Biochemist: The target is a bacterial DUF3253 domain-containing protein: MPDDKIEIENINTPGRAGRVNRGKYLAMRDALLAVLPDRAPGLTVADAKQALLPRLPEELFPGGSTAGWWLKAVQLDLEAKGRIRRAALKPLHLYRVAD

The starting nanobody is: QVQLQESGGGLVQAGDSLRLSCAASGRIGRIISMGWFRQAPGKEREFVAASDTTTRYADSVKGRFTISRNNAKNTVYLQMNSLKPEDTAVYYCVAETALYDDSGRYFDVSDYWGQGTQVTVSS

In silico complex, binder last:
Amino acid sequence: MPDDKIEIENINTPGRAGRVNRGKYLAMRDALLAVLPDRAPGLTVADAKQALLPRLPEELFPGGSTAGWWLKAVQLDLEAKGRIRRAALKPLHLYRVAD
Amino acid sequence: QVQLQESGGGLVQAGDSLRLSCAASGRIGRIISMGWFRQAPGKEREFVAASDTTTRYADSVKGRFTISRNNAKNTVYLQMNSLKPEDTAVYYCVAETALYDDSGRYFDVSDYWGQGTQVTVSS
């Protein structure tokens, strides 16, 4: 798909998939991966969101709009693909899988 | 498919108020956000306001414009107060929605745009 869509999964609902805007997905993915540490425990979801907001293109996320929904969508897809993991802390922490 | 219909545009004088409405109809799905963009003659389309879990505004309209939603009617509103000639534009409603297929196993997230409503503010 050349094109303006990309397929995403959700680690919590195997067998379901979504098609979402490629540009918004990639911008959020790149922003999230840039801010997450590469070892446990990583960052809380709230701290990751705060850190990644300045990295989002304004034309795709005007004023940070919809960033919460897209962060969750990208998180669940990257977890399903094994690129990030949760550390089971309160609140929940995320980290990148080390190369 | 989602269809968006704007209403409430018109010609007013500087300092006046207008209220725009945008109703979503058809196969709506789950609305992630609804919002407003505008395009003035000879300029690029610009963000005005959006409503998702919170509200967001362009700096140029903060304190003058208020976005609100009626979820039961799938309608978004833009209350525009203290209008200026610089607010003259075609105002477009936009919705980002997730539509599930009949099985519920697959969904598609897309943006849908209205046809626009003209707002003209004379001095």
């Amino acid at each position: 798909m050349p094109d303006d869509k990309i397929e995403i999964e959700n680690i919590n609902t195997p067998g379901r998939a979504g098609r979402v805007n490629r540009g918004k997905y990639l911008a959020m993915r790149d922003a999230l991966l840039a801010v997450l540490p590469d070892r446990a425990p990583g960052l809380t979801v709230a701290d990751a969101k705060q850190a990644l907001l300045p990295r989002l293109p304004e034309e795709l996320f005007p004023g940070g709009s919809t960033a919460g929904w897209w962060l969750k969508a990208v998180q669940l897809d990257l977890e399903a693909k094994g690129r990030i993991r949760r550390a089971a802390l309160k609140p929940l922490h995320l980290y990148r899988v080390a190369d | 498919q989602v269809q968006l219909q704007e209403s409430g545009g018109g010609l007013v004088q500087a300092g006046d108020s207008l209220r725009l409405s945008c109703a979503a109809s058809g196969r709506i799905g789950r609305i992630i956000s609804m919002g407003w963009f505008r395009q003035a003659p000879g300029k690029e389309r610009e963000f005005v306001a959006a409503s998702d879990t919170t509200t967001r505004y362009a700096d140029s309209v903060k304190g003058r414009f208020t976005i609100s939603r009626n979820n039961a009617k799938n309608t978004v509103y833009l209350q525009m107060n203290s209008l200026k000639p610089e607010d003259t534009a075609v105002y477009y409603c936009v919705a980002e929605t997730a539509l599930y297929d009949d099985s519920g196993r697959y969904f598609d997230v897309s943006d849908y745009w209205g046809q626009g409503t003209q707002v003209t503010v004379s001095s």

How does it sit?

Structural biologist: Every structure and outcome here is computed, not measured, and numbering is sequential along each chain. CDR3 pairs backbone to backbone with target strand residues A17 and R19, while its D108 and E96 form salt bridges with target K5 and K24. Binder I32 and V109 touch the helical target residue W69. CDR2 and framework F47 meet the target loop from P62 to T66.

Biochemist: What does F107S/S110M do in CDR3?

Structural biologist: Predicted affinity decreases sharply, and no reliable pose emerges. F107 had rested against target I8, A17 and G18, and S110 had hydrogen-bonded to target K5. Serine offers little packing surface and methionine is a poor hydrogen-bond partner, so either could be responsible.

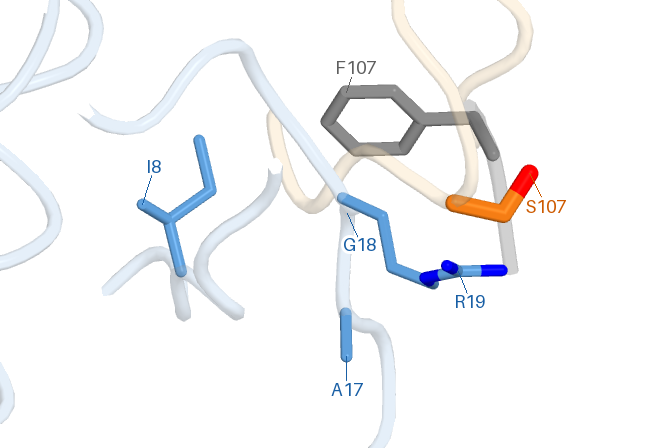
F107S laid onto the earlier pose near target I8, A17, G18 and R19, with the old side chain gray, the new one orange and target residues blue. The close-ups each come from a single predicted structure, whose polar contacts are dashed; the text goes by what most predictions agree on, which may be fewer bonds.

Biochemist: And T54G, in CDR2?

Structural biologist: The modelled interaction gets stronger, making this the best design so far. Neither residue holds a steady contact with the target. Elsewhere, binder I32 gains packing against target T66, while binder R56 lets go of target G63. Glycine's flexibility may let the loop settle differently.

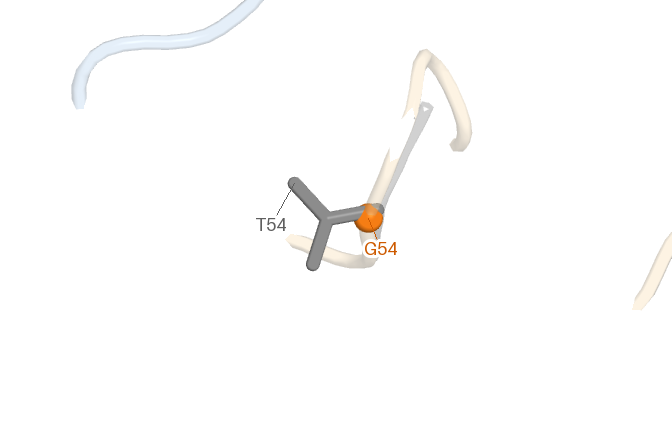
T54G, with no target residue close enough to draw.

Biochemist: With G54 kept, what about F107H/S110Y?

Structural biologist: It is predicted to bind far worse, with no dependable pose. Histidine keeps a ring beside target I8 but is more polar, and tyrosine is much bulkier than the serine that bonded to target K5. Their effects can't be separated.

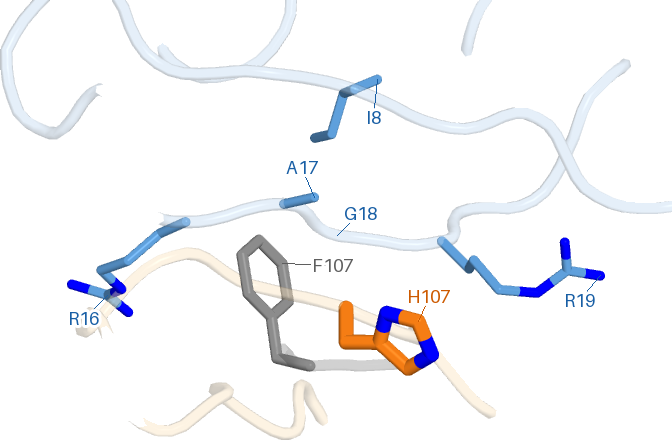
F107H laid onto the earlier pose, with target I8 and R16 to R19.

Biochemist: How does R105S fare in CDR3?

Structural biologist: Predicted affinity decreases. Serine keeps the backbone pairing with target A17 but loses arginine's hydrogen bond to the backbone of target G15. The long side chain may offer useful reach here.

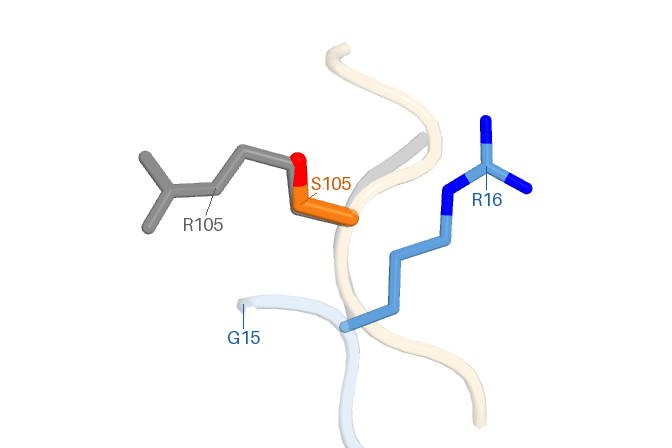
R105S beside target G15 and R16.

Biochemist: And E96D/G104Q, in the same loop?

Structural biologist: The modelled interaction gets much weaker, leaving no trustworthy pose. E96 had bridged to target K24 and hydrogen-bonded to target W70, and the shorter aspartate may not reach those helical residues. But G104 only grazed target R16, and replacing a glycine could also strain the loop.

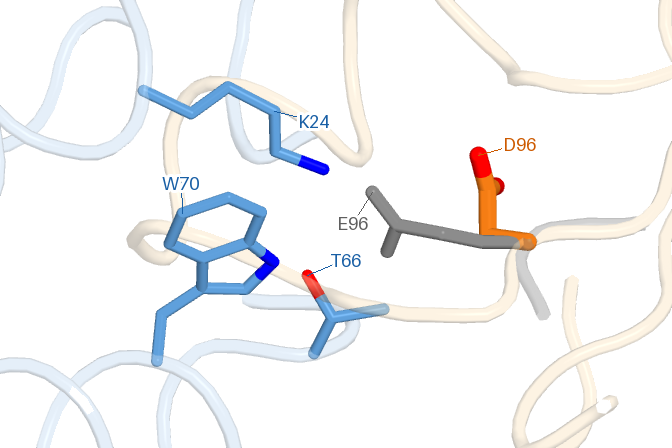
E96D laid onto the earlier pose, with target K24, T66 and W70.

Biochemist: What happens with R56S/D108E, spanning CDR2 and CDR3?

Structural biologist: Predicted affinity increases, and both changes enter the best design so far. Like arginine, S56 touches target S65, but it also nestles against target G63 and hydrogen-bonds to its backbone. E108 keeps the salt bridge to target K5, and its longer chain now lies against target R19. Either change could account for the gain.

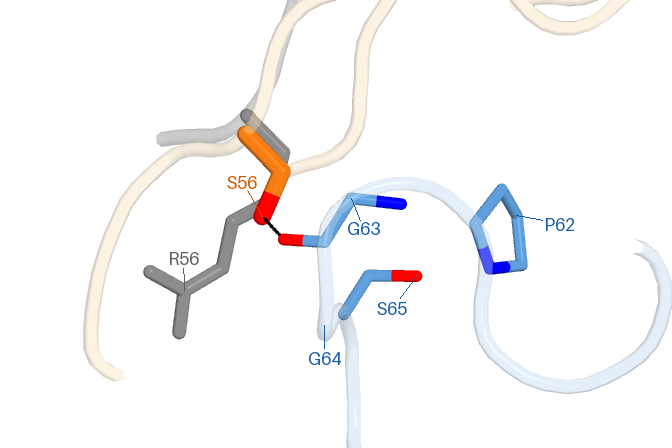
R56S beside the target loop from P62 to S65.

Biochemist: What about I32P, in CDR1?

Structural biologist: This one is predicted to bind much worse and has no convincing pose. Isoleucine had packed against target T66 and W69. Proline probably gives up some of that hydrophobic contact, and may distort the backbone too.

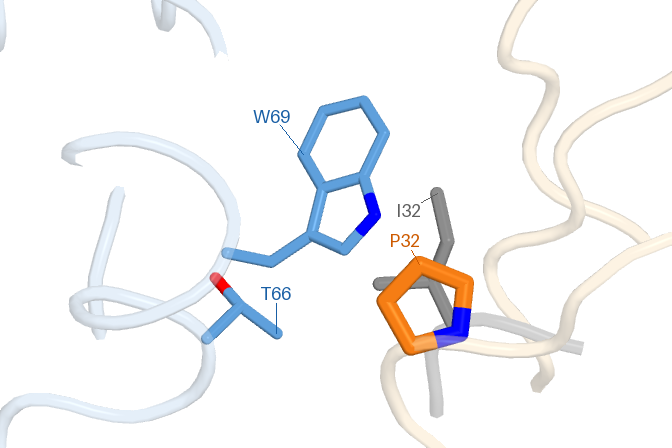
I32P with target T66 and W69.

Biochemist: And R105P?

Structural biologist: The modelled interaction gets weaker. Backbone pairing with target A17 survives, and it is R105's only steady contact by now, so the contacts don't explain the drop. With the serine result, it suggests arginine contributes something beyond that pairing.

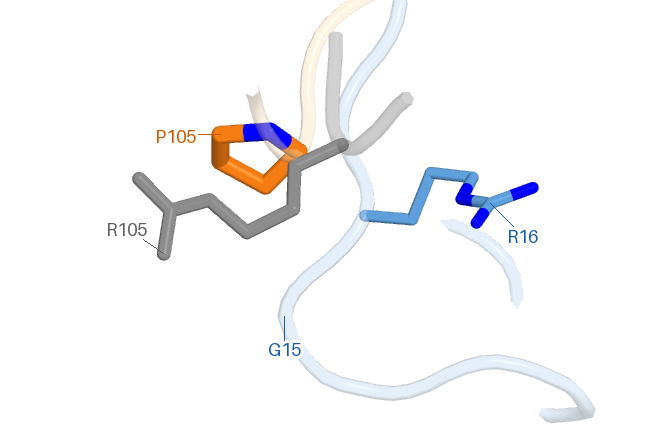
R105P beside target G15 and R16.

Biochemist: What does S110D do?

Structural biologist: Predicted affinity is essentially unchanged, so serine stays. The hydrogen bond to target K5 becomes a salt bridge. Binder E108 already pairs with that lysine, so a second acid may add little.

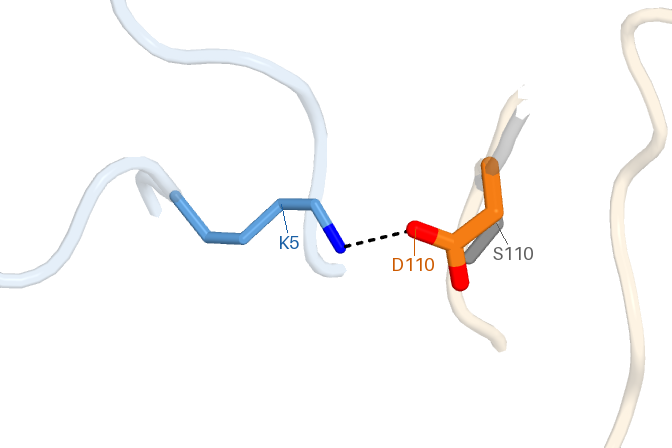
S110D with target K5.

Biochemist: How about G104Y/E108G?

Structural biologist: The design is predicted to bind worse, and its pose shifts. Y104 finds no steady partner. G108 gives up the contacts with target K5 and R19, merely brushing target I8 and A73. Binder R30 now reaches target W69 and binder R45 reaches target M1 and D3, but S56 loses target G63 and E96 stops packing on target W70. Losing the salt bridge to K5 is a plausible cause, though the tyrosine may contribute.

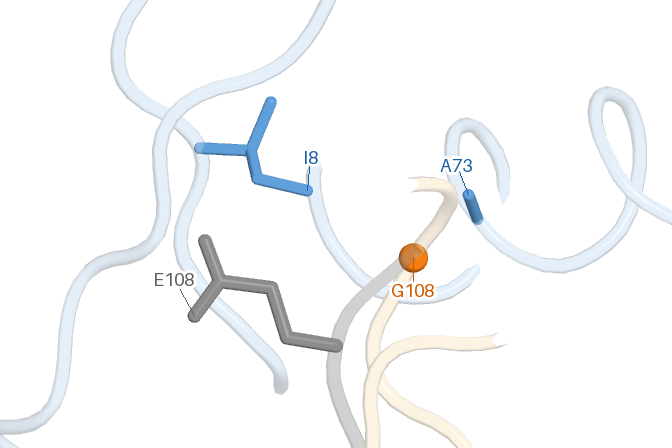
E108G near target I8 and A73, with the old binder laid onto the new pose.

Biochemist: And D52H/F107N, in CDR2 and CDR3?

Structural biologist: Predicted affinity decreases steeply, with no credible pose. D52 had hydrogen-bonded to the backbone of target T66, a geometry histidine may not match. Asparagine also puts a small polar group where phenylalanine covered the target strands. Either could do the damage.

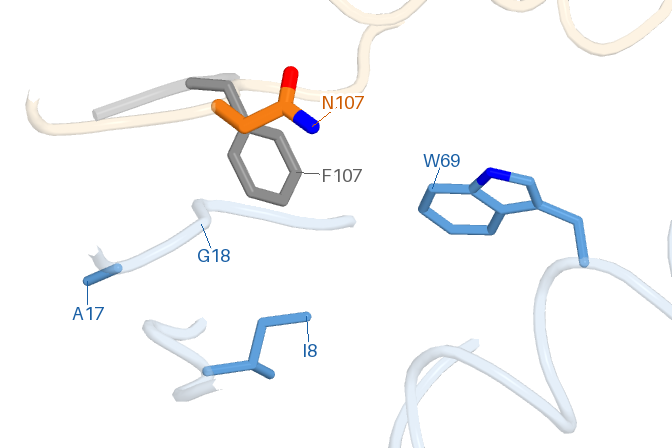
F107N with target I8, A17, G18 and W69.

Biochemist: What comes of V109L/S110T in CDR3?

Structural biologist: The modelled interaction gets far weaker. Leucine keeps valine's packing against target V20 and W69 and adds W70, but the backbone hydrogen bonds to target K5 and R19 disappear. T110 only skims target K5, and binder E108 comes away from target R19. Together, these conservative changes seem to disturb the strand pairing.

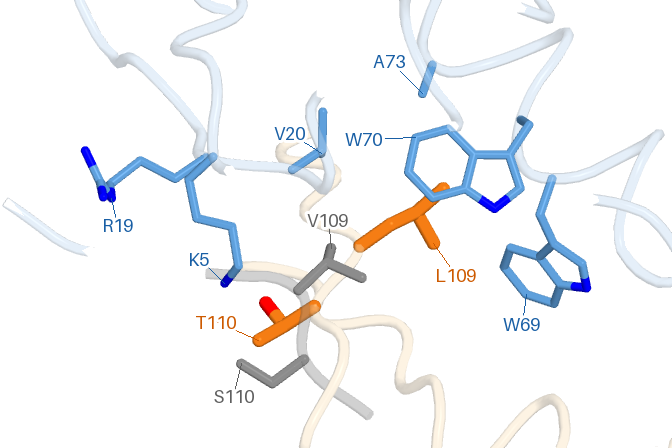
V109L/S110T with target K5, R19, V20, W69, W70 and A73.

Biochemist: And I32Y/F107Q?

Structural biologist: It is predicted to bind far worse, and can't be placed reliably. Tyrosine may crowd target T66 and W69, while glutamine lacks the ring that lay on target A17 and G18. Every replacement of F107 so far fares badly, but always alongside another change.

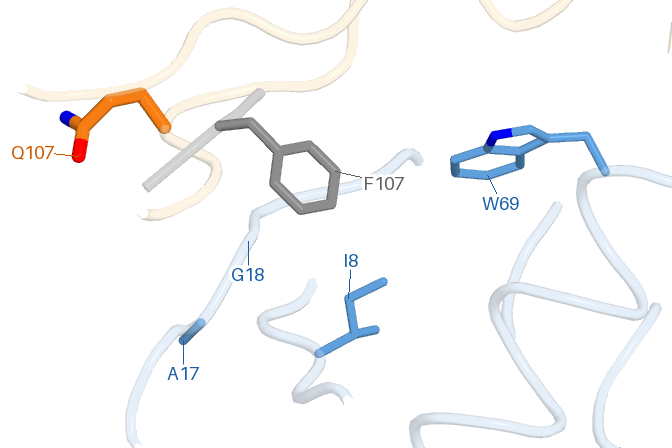
F107Q with target I8, A17, G18 and W69.

Biochemist: What does S56A do in CDR2?

Structural biologist: The modelled interaction stays about the same, so the change isn't kept. Alanine still touches target G63 but loses the hydrogen bond to it and the contact with target S65. Those contacts apparently matter little.

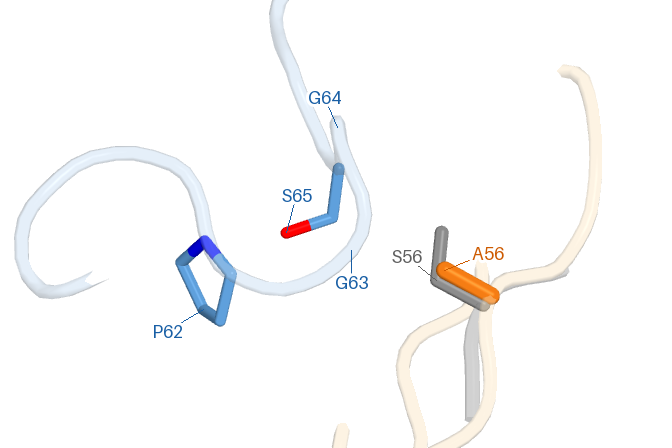
S56A beside target P62 to S65.

Biochemist: And S56I?

Structural biologist: Predicted affinity holds roughly level, and serine remains. Isoleucine lies against target G63 and S65 without the hydrogen bond, while binder F107 gains contact with target W69. Position 56 seems to accept both small and bulky side chains.

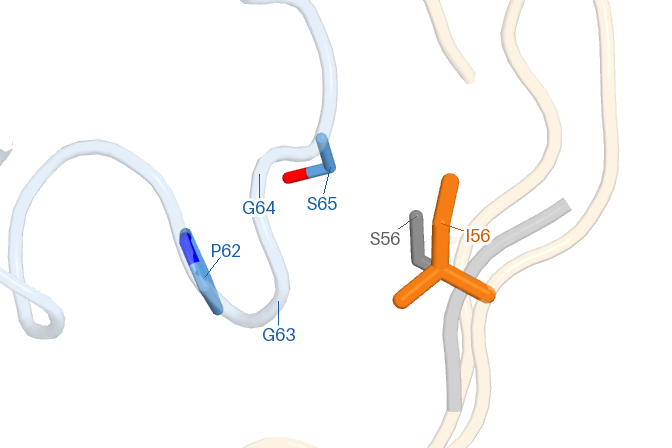
S56I beside target P62 to S65.

Biochemist: What about S56R/V109Q?

Structural biologist: It is predicted to bind better and becomes the best design so far. The restored R56 touches only target S65. Q109 retains the backbone bonds to target K5 and R19 and the packing on V20 and W69, adding contact with W70 and a hydrogen bond to the backbone of N21. Elsewhere, binder F37 meets target P62 and binder Y106 engages target E7 and R16, while R105 loses its pairing with target A17. Glutamine's long chain and polar tip plausibly suit this site, though no step tests it alone.

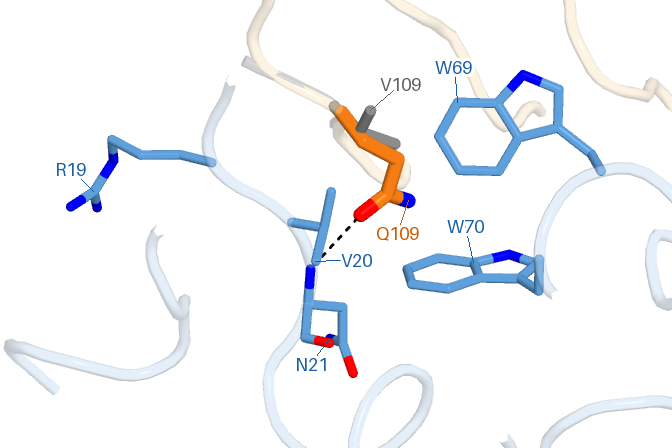
V109Q with target R19, V20, N21, W69 and W70.

Biochemist: Which design comes out best overall?

Structural biologist: That one, carrying T54G/D108E/V109Q relative to the start. It is predicted to bind far better than the starting design, with a confidently modelled interface.

Its sequence is: QVQLQESGGGLVQAGDSLRLSCAASGRIGRIISMGWFRQAPGKEREFVAASDTGTRYADSVKGRFTISRNNAKNTVYLQMNSLKPEDTAVYYCVAETALYDDSGRYFEQSDYWGQGTQVTVSS

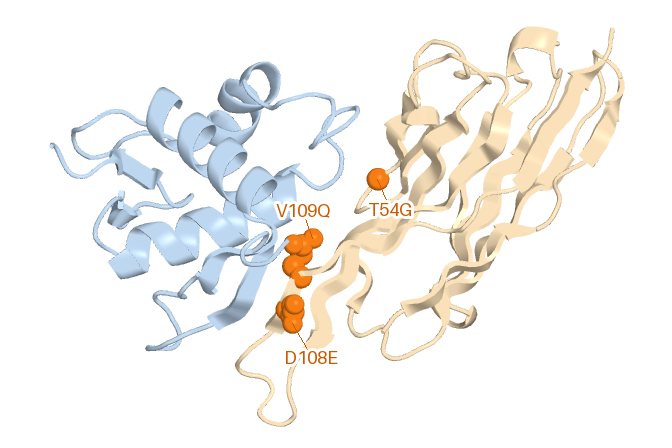
The final complex, with the target pale blue, the binder pale orange and side chains that differ from the start as orange spheres.

Biochemist: So what does this target want from a binder?

Structural biologist: The predictions favor a CDR3 that pairs with the target backbone at A17 and R19, with phenylalanine at 107 covering that strand and glutamine at 109 reaching target N21 and the two tryptophans. They favor acids facing the target's lysines, E96 and D111 at K24 and E108 at K5, with serine or aspartate at 110. Around the target loop, they favor hydrophobic I32, hydrogen-bonding D52 and glycine at 54, while 56 is permissive. Arginine at 105 is preferred, for unclear reasons.

They argue against proline at 32 and serine or proline at 105. On the weaker evidence of paired changes, they also disfavor polar residues at 107, shortening E96, stripping the acid from 108, replacing G104, adding bulk at 110, and anything that loosens the backbone pairing.